# Substitutions in an antibody Fv against a Mesorhizobium DUF982 protein

A tryptophan on a helix, with a lysine and a valine nearby, is the landmark of the site addressed here on a DUF982 domain-containing protein from Mesorhizobium. The binder is an antibody Fv. All structures are computed, and each effect described rests on a model's assessment of the predicted interface, with nothing measured.

Target sequence: MAPIWFVPPVFVKTETGVRHGCNNAKEALEQLKIWTRRGPRWHKAVTLCLSALEGDSIDPHIIRKAFEAAAKEANVYLSPE

Starting design: VH: EVQLVESGGGVVQPGRSLRLSCAASGFTVGDDDMHWVRQAPGKGPEWVAVITSGEGNTHSADSVKGRFTISRDNSFNTLYLQMNSLGPEDTAVYYCARGVLFHYPGHSSMALSFWGQGTLVTVSS VL: QSVLTQPPSVSGAPGQRVTISCTGSSSNIIARRQIHWYQQLPGRAPKLLIFDDFARMSGVPDRFSGSKSGTSASLAITGLQTEDEAYYYCQSSVGSGLSVVFGGGTKVTVL

The two are predicted to dock like this:
Amino acid sequence: MAPIWFVPPVFVKTETGVRHGCNNAKEALEQLKIWTRRGPRWHKAVTLCLSALEGDSIDPHIIRKAFEAAAKEANVYLSPE
Amino acid sequence: EVQLVESGGGVVQPGRSLRLSCAASGFTVGDDDMHWVRQAPGKGPEWVAVITSGEGNTHSADSVKGRFTISRDNSFNTLYLQMNSLGPEDTAVYYCARGVLFHYPGHSSMALSFWGQGTLVTVSS
Amino acid sequence: QSVLTQPPSVSGAPGQRVTISCTGSSSNIIARRQIHWYQQLPGRAPKLLIFDDFARMSGVPDRFSGSKSGTSASLAITGLQTEDEAYYYCQSSVGSGLSVVFGGGTKVTVL
Repeated sequence: MAPIWFVPPVFVKTETGVRHGCNNAKEALEQLKIWTRRGPRWHKAVTLCLSALEGDSIDPHIIRKAFEAAAKEANVYLSPE
Repeated sequence: EVQLVESGGGVVQPGRSLRLSCAASGFTVGDDDMHWVRQAPGKGPEWVAVITSGEGNTHSADSVKGRFTISRDNSFNTLYLQMNSLGPEDTAVYYCARGVLFHYPGHSSMALSFWGQGTLVTVSS
Repeated sequence: QSVLTQPPSVSGAPGQRVTISCTGSSSNIIARRQIHWYQQLPGRAPKLLIFDDFARMSGVPDRFSGSKSGTSASLAITGLQTEDEAYYYCQSSVGSGLSVVFGGGTKVTVL
């Protein structure tokens, strides 16, 4: 179960200011890897994404919520609208 | 399920060549930075080589540079290590591993998040 | 490039605390670079235990902890249990970050 789908996607601002939708743990990890602010929410989100990508069964809502919190911690979160 | 299965190890004479394979399943090998790491009997791990995600740029340890070549075949979802001019110092268990490259101001840091079970290469005369 | 030095062994009785040090021959490798820790159980491949100096992988008990001070990083195991008997390796990145270096490893023995 490599892809874990976020419903709805989590939107983040890229370093060029572009709106980017993250749909799964892999896409979330690719964003997390480049962020400069790495607090407790970042560590939790990375840990969950890695576990999911290693094949562990994890509720995608839990991962999505952790990633959203990490995005807010890093000040890159964009609301769906 | 995610798996990495190494194969192609065996006993070879000094000066010979050997090609190792790492069959990946549960993910696309080209999407990750993929590594070979070896571990001689009774020793710690020694990093051998990496092929980067996407473009597939390669880097290798000085101890194997010019002799070993990392490559991949995305059609078969397989990572390879071509090992030429083998010597006794190359005797080790060879692992493939998935890397995660974290970017920081002024540098990057690689963690090896998932490892195969390894294949034994023995170089003896 | 700098060598990561670990003690060859540490030991403790069940329930005790042990600490494994990881020291760089250059102050820059520990102070400026992240340290990752691996556990290698007998007959197994190494497994990522702690990344980014402090972050435990999923399934790793909170009795494992990483810390970093100056030119030294440490892995601590509290409440030592018999299943903790393994080799432990620290690891850092060098150059652009694509190349990695491992410590020589520390055997933890449970008495």

Numbering runs sequentially along each chain and follows no antibody scheme. Binder residues are marked HC (heavy chain) or LC (light chain), and unmarked residues belong to the target.

At the start, CDR-H3 lies against Lys33, Ile34, Arg38, Trp42 and Val46, CDR-L2 meets His43, Thr47 and Leu50, and CDR-H1 reaches Lys26. Each variant is built on the best design so far, called the working design, and compared with it.

## 1. HC F102E + HC Y104S + LC D52H

HC Phe102 rests against Lys33, Trp42 and Val46. HC Tyr104 lies along Arg38 and hydrogen-bonds to it, and LC Asp52 hydrogen-bonds to His43. With glutamate, serine and histidine in their places, predicted affinity is far lower.

The model cannot place this variant reliably. A charge facing Trp42 and Val46 is a plausible cost, but the three effects cannot be separated.

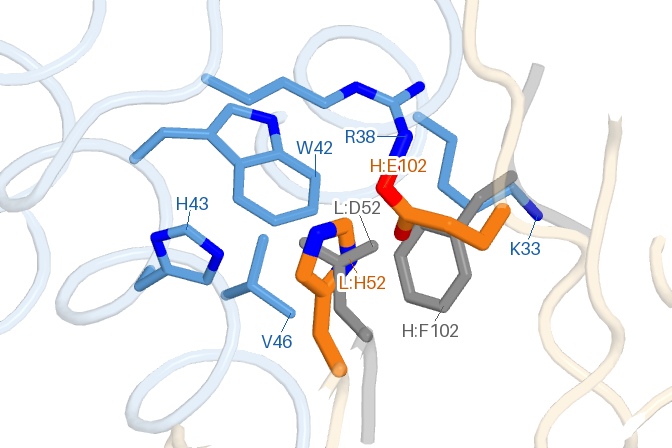
HC F102E + LC D52H, with old side chains in gray, new ones in orange, and target Lys33, Arg38, Trp42, His43 and Val46 in blue. Only one of the repeated predictions is pictured each time, with dashes for its possible hydrogen bonds; the description keeps to bonds found in a majority of the models.

## 2. LC F51I + LC R56Y

Isoleucine replaces LC Phe51, a framework residue touching Val46, and tyrosine replaces LC Arg56, which has a backbone hydrogen bond to Thr47. The variant comes out behind in the prediction.

LC Ile51 contacts Thr47 instead, LC Tyr56 only grazes that threonine, and HC Asp31 loses its backbone hydrogen bond to Lys26. A shorter, branched side chain may cover this helix less well than a flat ring.

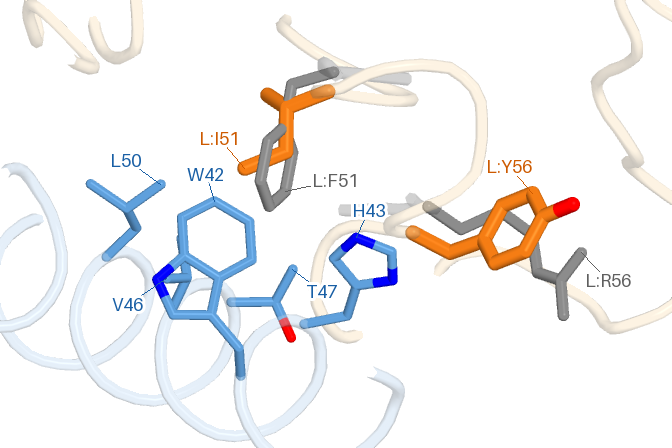
LC F51I + LC R56Y beside target Trp42, His43, Val46, Thr47 and Leu50.

## 3. HC F102H + HC Y104N

HC Phe102, on the patch around Trp42, becomes histidine, while HC Tyr104, the partner of Arg38, becomes asparagine. The pair is predicted to destabilize the complex severely.

No dependable binding geometry emerges. Histidine keeps a ring but is smaller and more polar, and asparagine has no aromatic face, so the loop probably loses needed nonpolar surface.

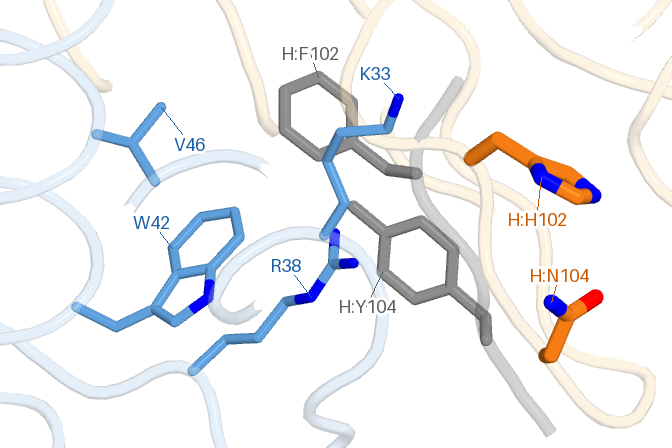
HC F102H + HC Y104N with target Lys33, Arg38, Trp42 and Val46.

## 4. HC R98N + HC Y104N

Asparagine replaces both HC Arg98, which hydrogen-bonds to the backbone of Leu53, and HC Tyr104, which lies on Arg38. This is predicted to impair binding greatly.

The placement is uncertain even with HC Phe102 intact. Asparagine may be too short to reach Leu53 or too small to cover Arg38.

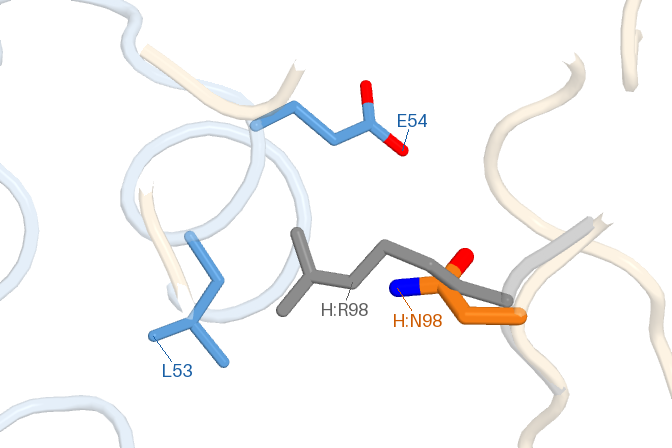
HC R98N near target Leu53 and Glu54, with the variant superimposed on the earlier design's pose.

## 5. HC F102L + LC M57H

Leucine takes the place of HC Phe102 against Lys33, Trp42 and Val46, and histidine that of LC Met57 against Leu50. Predicted affinity is lower.

HC Leu102 keeps Lys33 and Trp42 but falls short of Val46. LC His57 still touches Leu50 and adds a hydrogen bond to Glu54, while LC Ser58 meets Ser51. These gains apparently fail to repay the loss of the phenyl ring, the methionine or both.

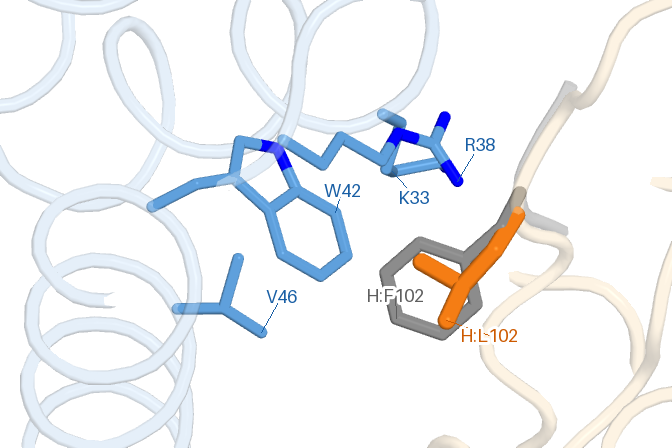
HC F102L among target Lys33, Arg38, Trp42 and Val46.

## 6. HC R98D + HC H103E

HC Arg98 bonds to the Leu53 backbone. HC His103 pairs backbone to backbone with Lys33, touches Ile34 and has a backbone hydrogen bond to Arg38. Making both acidic is predicted to be harmful.

The Fv docks differently, with HC Asp98 in a salt bridge to Arg41 and HC Glu103 lacking a lasting partner. The new charges may favor another basic patch at the expense of the original fit.

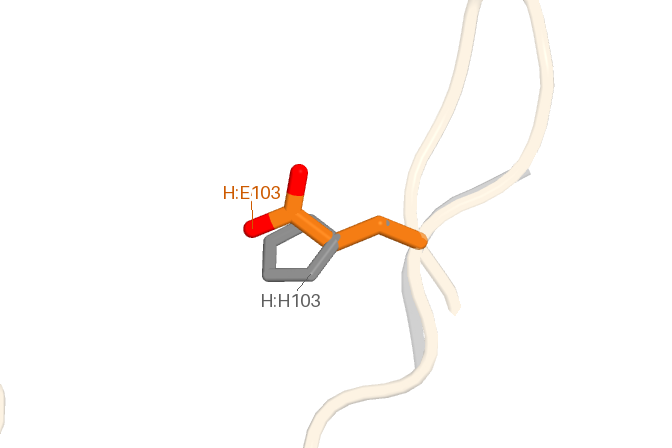
HC H103E, with the old binder superimposed on the new pose and no target residue near enough to draw.

## 7. HC Y104F + LC F54H + LC S96N

HC Tyr104, which lies on Arg38 and hydrogen-bonds to it, loses its hydroxyl. LC Phe54 and LC Ser96, neither in steady contact with the target, become histidine and asparagine. The variant comes out ahead in the prediction and becomes the working design.

HC Phe104 stays against Arg38 without the hydrogen bond, LC His54 now meets His43, and LC Asn96 remains off the interface. The His43 contact could explain the gain, though no substitution is tested alone.

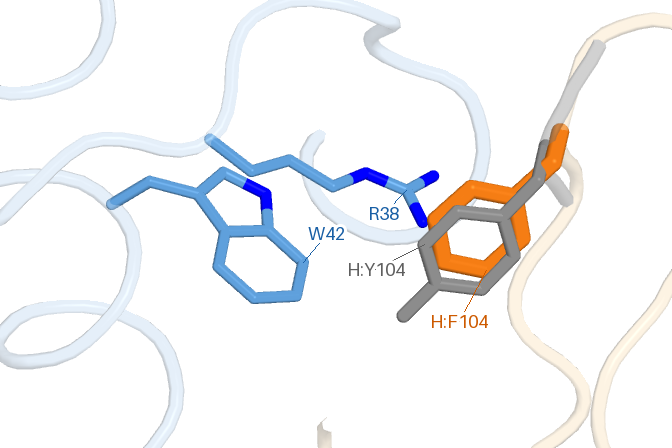
HC Y104F next to target Arg38 and Trp42.

## 8. HC F102P + LC D52E

Proline replaces HC Phe102 on the Trp42 patch, and glutamate lengthens LC Asp52, the hydrogen-bond partner of His43. The prediction puts this variant far behind.

There is no trustworthy pose to inspect. Proline removes the aromatic ring and restricts the backbone, which could also disturb the neighboring main-chain bonds of HC His103.

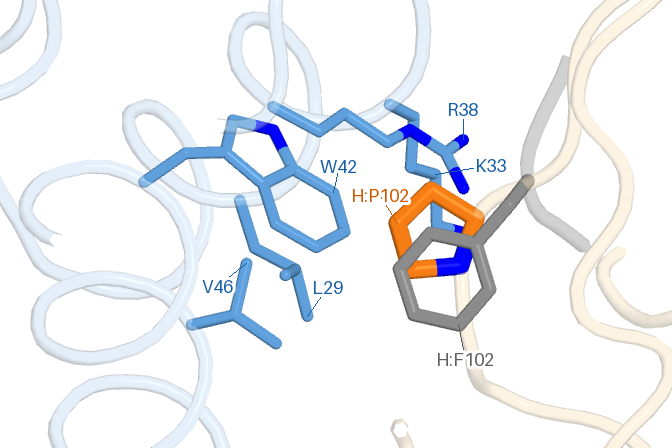
HC F102P with target Leu29, Lys33, Arg38, Trp42 and Val46.

## 9. HC V100W + HC L101V + HC S113T

HC Val100 rests on Lys33, HC Leu101 brushes the same lysine, and HC Ser113 just reaches Leu50 and Glu54. Changing them to tryptophan, valine and threonine leaves predicted affinity about the same, so the working design stands.

HC Trp100 spreads over Leu29, Leu32, Lys33, Trp42, Val46 and Leu50, HC Thr113 settles on Leu50, and HC Val101 stays marginal. However, HC Phe102 loses Val46, HC His103 loses Ile34, and HC Pro105 loses Thr36. The bulky indole seems to win its contacts at its neighbors' expense.

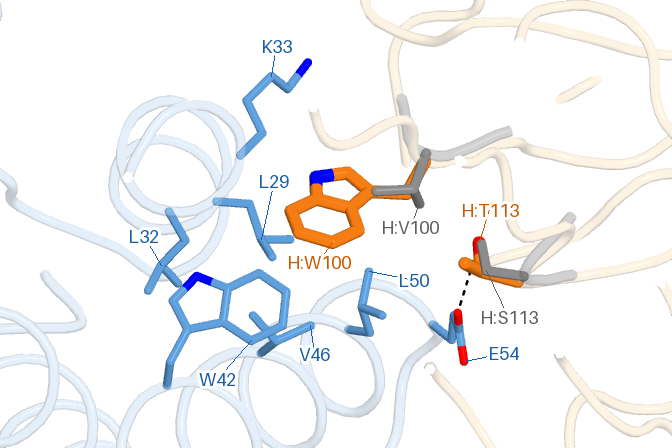
HC V100W + HC S113T facing target Leu29, Leu32, Lys33, Trp42, Val46, Leu50 and Glu54.

## 10. HC F102L + HC F104Y

HC Phe102, touching Lys33, Trp42 and Val46, becomes leucine, and HC Phe104 on Arg38 returns to tyrosine. Together they are predicted to destabilize the complex.

HC Tyr104 recovers its hydrogen bond to Arg38, but HC Leu102 misses Val46, as in variant 5. The repetition suggests that leucine underfills this patch.

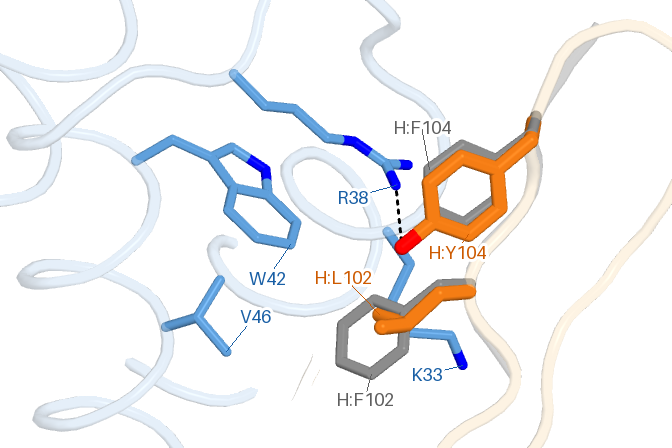
HC F102L + HC F104Y against target Lys33, Arg38, Trp42 and Val46.

## 11. HC G106D + HC A111V

HC Gly106 and HC Ala111 sit in CDR-H3 with no persistent target contact. Substituting aspartate and valine is predicted to improve binding, and both enter the working design.

Neither new side chain engages the target. Yet HC Val100 gains Leu29 and Leu50, and HC Phe102 gains Leu29, while HC Asp31 gives up its bond to Lys26. The effect is probably indirect: replacing a flexible glycine or adding a branched side chain may shape the loop so that it seats more closely.

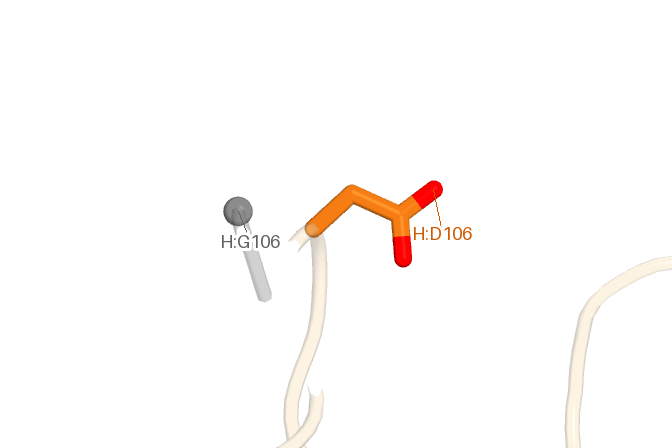
HC G106D, with no target residue close enough to be shown.

## 12. HC P105R + LC S58T

Arginine replaces HC Pro105, which leans on Thr36, and threonine replaces LC Ser58, which skims Thr47, Leu48 and Ser51. The pair is predicted to be harmless but brings no clear gain, and is not kept.

HC Arg105 finds no stable partner, LC Thr58 hydrogen-bonds to Ser51, and HC Val2 picks up Gly55. The gains and the loss may cancel.

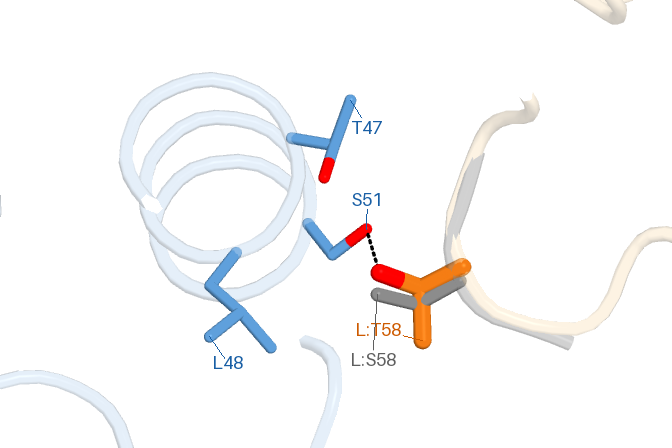
LC S58T beside target Thr47, Leu48 and Ser51.

## 13. HC D32R + HC F114Y + LC D52G

HC Asp32 forms a salt bridge with Lys26, HC Phe114 lies against Glu54, and LC Asp52 both touches and hydrogen-bonds to His43. With arginine, tyrosine and glycine there, predicted affinity is much lower.

HC Arg32 bridges to Glu30 instead, HC Tyr114 stays on Glu54, and LC Ser58 gains a backbone hydrogen bond to Ser51. LC Gly52 scarcely reaches His43, and HC His103 leaves Ile34. Likely costs are the loosened hold on His43 and a positive charge near Lys26.

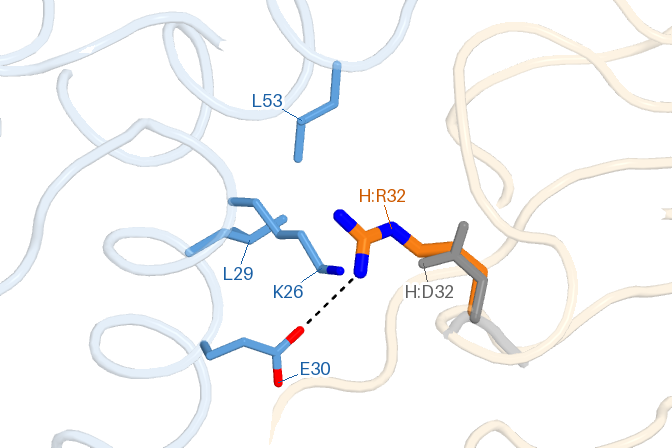
HC D32R with target Lys26, Leu29, Glu30 and Leu53.

## 14. HC S113T + LC F51E

HC Ser113, at the fringe of Leu50 and Glu54, becomes threonine. LC Phe51, now covering Trp42, Val46 and Thr47, becomes glutamate. The combination is predicted to be very harmful.

The model settles on no convincing complex. Since HC S113T is tolerated in variant 9, suspicion falls on the glutamate, whose charge would be costly to bury on a largely nonpolar surface.

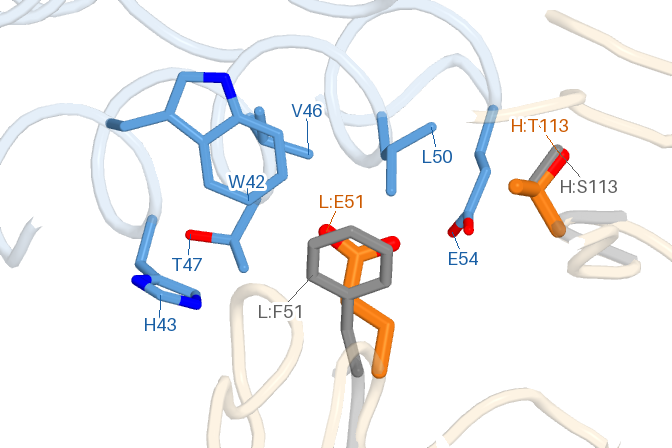
HC S113T + LC F51E, overlaid on the earlier design's pose, near target Trp42, His43, Val46, Thr47, Leu50 and Glu54.

## 15. HC F102L + LC M57L

Leucine replaces both HC Phe102, which spans Leu29, Lys33, Trp42 and Val46, and LC Met57, which spans Thr47 and Leu50. The variant falls far behind in the prediction.

HC Leu102 retains only Lys33 and Trp42, LC Leu57 retains only Leu50, and HC Val100 loses Leu50. Both substitutions preserve hydrophobicity, so shape and reach appear to matter as well.

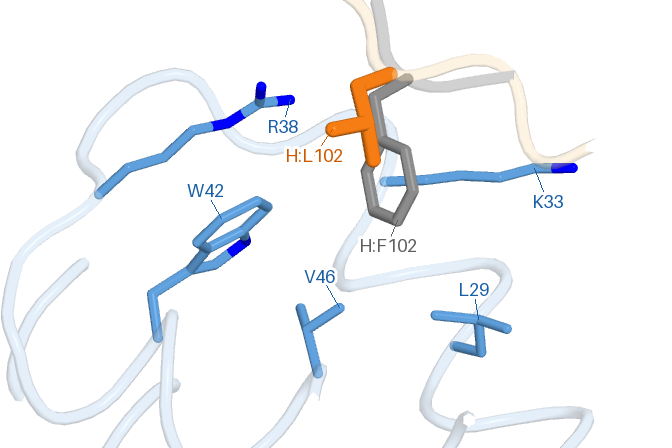
HC F102L surrounded by target Leu29, Lys33, Arg38, Trp42 and Val46.

## 16. HC H103K + LC A55T

HC His103, with backbone hydrogen bonds to Lys33 and Arg38 and a contact to Ile34, becomes lysine. LC Ala55, against His43, becomes threonine. Predicted affinity is essentially unchanged, and the working design stays.

Both new residues keep the old contacts. HC Val2 gains Gly55 and HC Asp31 regains Lys26, while LC Phe51 loses Thr47 and LC His54 loses His43. HC position 103 probably accepts lysine because its hydrogen bonds use the main chain, although variant 6 cautions against an acid there.

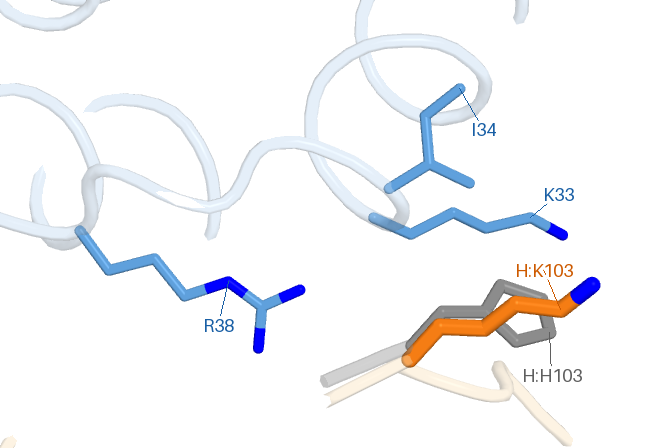
HC H103K alongside target Lys33, Ile34 and Arg38.

## 17. LC F51Y + LC H54N + LC A55V

LC Phe51, over Trp42, Val46 and Thr47, gains a hydroxyl. LC His54 and LC Ala55, both on His43, become asparagine and valine. The set is predicted to impair binding.

LC Tyr51 hydrogen-bonds to Thr47 and the His43 backbone and reaches Leu50, but leaves Trp42. LC Val55 holds His43, whereas LC Asn54 lets go and LC Asp52 no longer presses against it. LC Met57 loses Thr47. The new polar bonds, and HC gains at Lys26 and Gly55, seem not to offset poorer packing around His43.

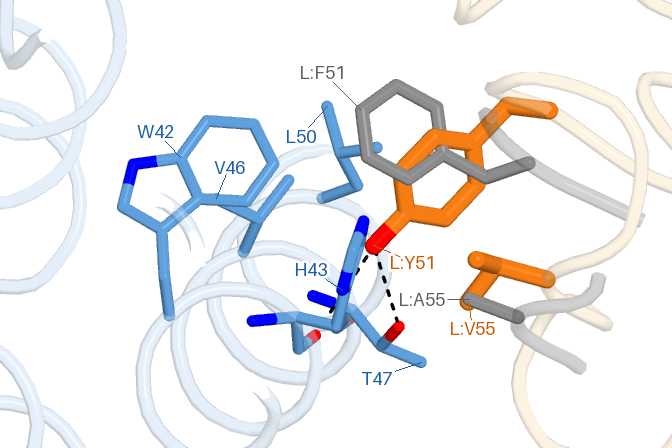
LC F51Y + LC A55V with target Trp42, His43, Val46, Thr47 and Leu50.

## 18. HC F104Y + LC S58T

HC Phe104, lying on Arg38, reverts to tyrosine, and LC Ser58, in glancing contact with Thr47, Leu48 and Ser51, becomes threonine. The pair is predicted to stabilize the complex and is carried forward.

HC Tyr104 hydrogen-bonds to Arg38, LC Thr58 does so to Ser51, and HC Asp31 recovers its backbone bond to Lys26. Adding hydrogen bonds while preserving packing is the likely benefit. In variants 10 and 12, the accompanying substitutions may have masked it.

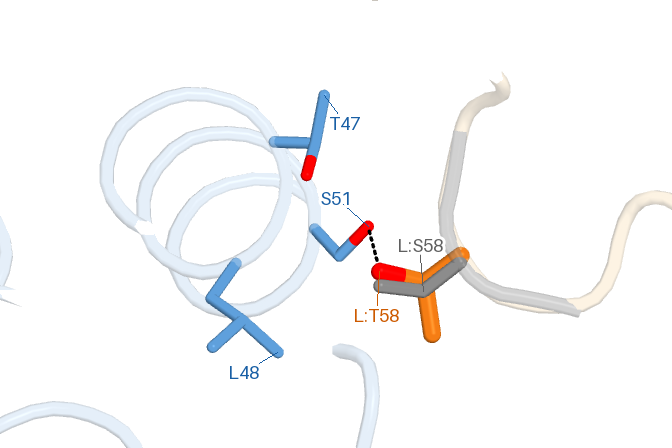
LC S58T near target Thr47, Leu48 and Ser51.

## The final design

Variant 18 is the best overall, with a confidently modelled interface and far higher predicted affinity than the start. It carries HC G106D + HC A111V + LC F54H + LC S58T + LC S96N, with HC position 104 back at tyrosine.

Final sequence: VH: EVQLVESGGGVVQPGRSLRLSCAASGFTVGDDDMHWVRQAPGKGPEWVAVITSGEGNTHSADSVKGRFTISRDNSFNTLYLQMNSLGPEDTAVYYCARGVLFHYPDHSSMVLSFWGQGTLVTVSS VL: QSVLTQPPSVSGAPGQRVTISCTGSSSNIIARRQIHWYQQLPGRAPKLLIFDDHARMTGVPDRFSGSKSGTSASLAITGLQTEDEAYYYCQSSVGNGLSVVFGGGTKVTVL

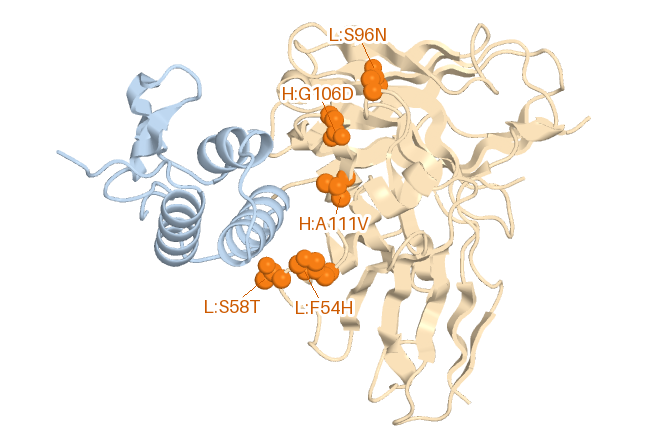
The whole final complex, with the target in pale blue, the binder in pale orange, and side chains that differ from the start as orange spheres.

## What this target wants from a binder

Every variant combines substitutions, so preferences at single positions are inferences. The predictions favor a nonpolar center, with phenylalanines at HC 102 and LC 51 over Trp42 and Val46, flanked by HC Val100 on Leu29, Lys33 and Leu50, and by LC Met57 on Thr47 and Leu50. HC Asp106 with HC Val111 appears to support this fit from outside the interface.

Around that center, they favor an aromatic ring at HC 104 against Arg38, and histidine or lysine at HC 103 with its backbone bonds intact. The preferred polar partners are HC Asp32 for Lys26, HC Arg98 for the Leu53 backbone, LC Asp52 and LC His54 for His43, and LC Thr58 for Ser51.

The predictions disfavor variants that put charged, more polar or smaller side chains in place of either central phenylalanine, remove the ring at HC 104, or reverse the charge at HC 32 or HC 98. They also give little reason to add bulk or hydrogen bonds where doing so displaces existing packing.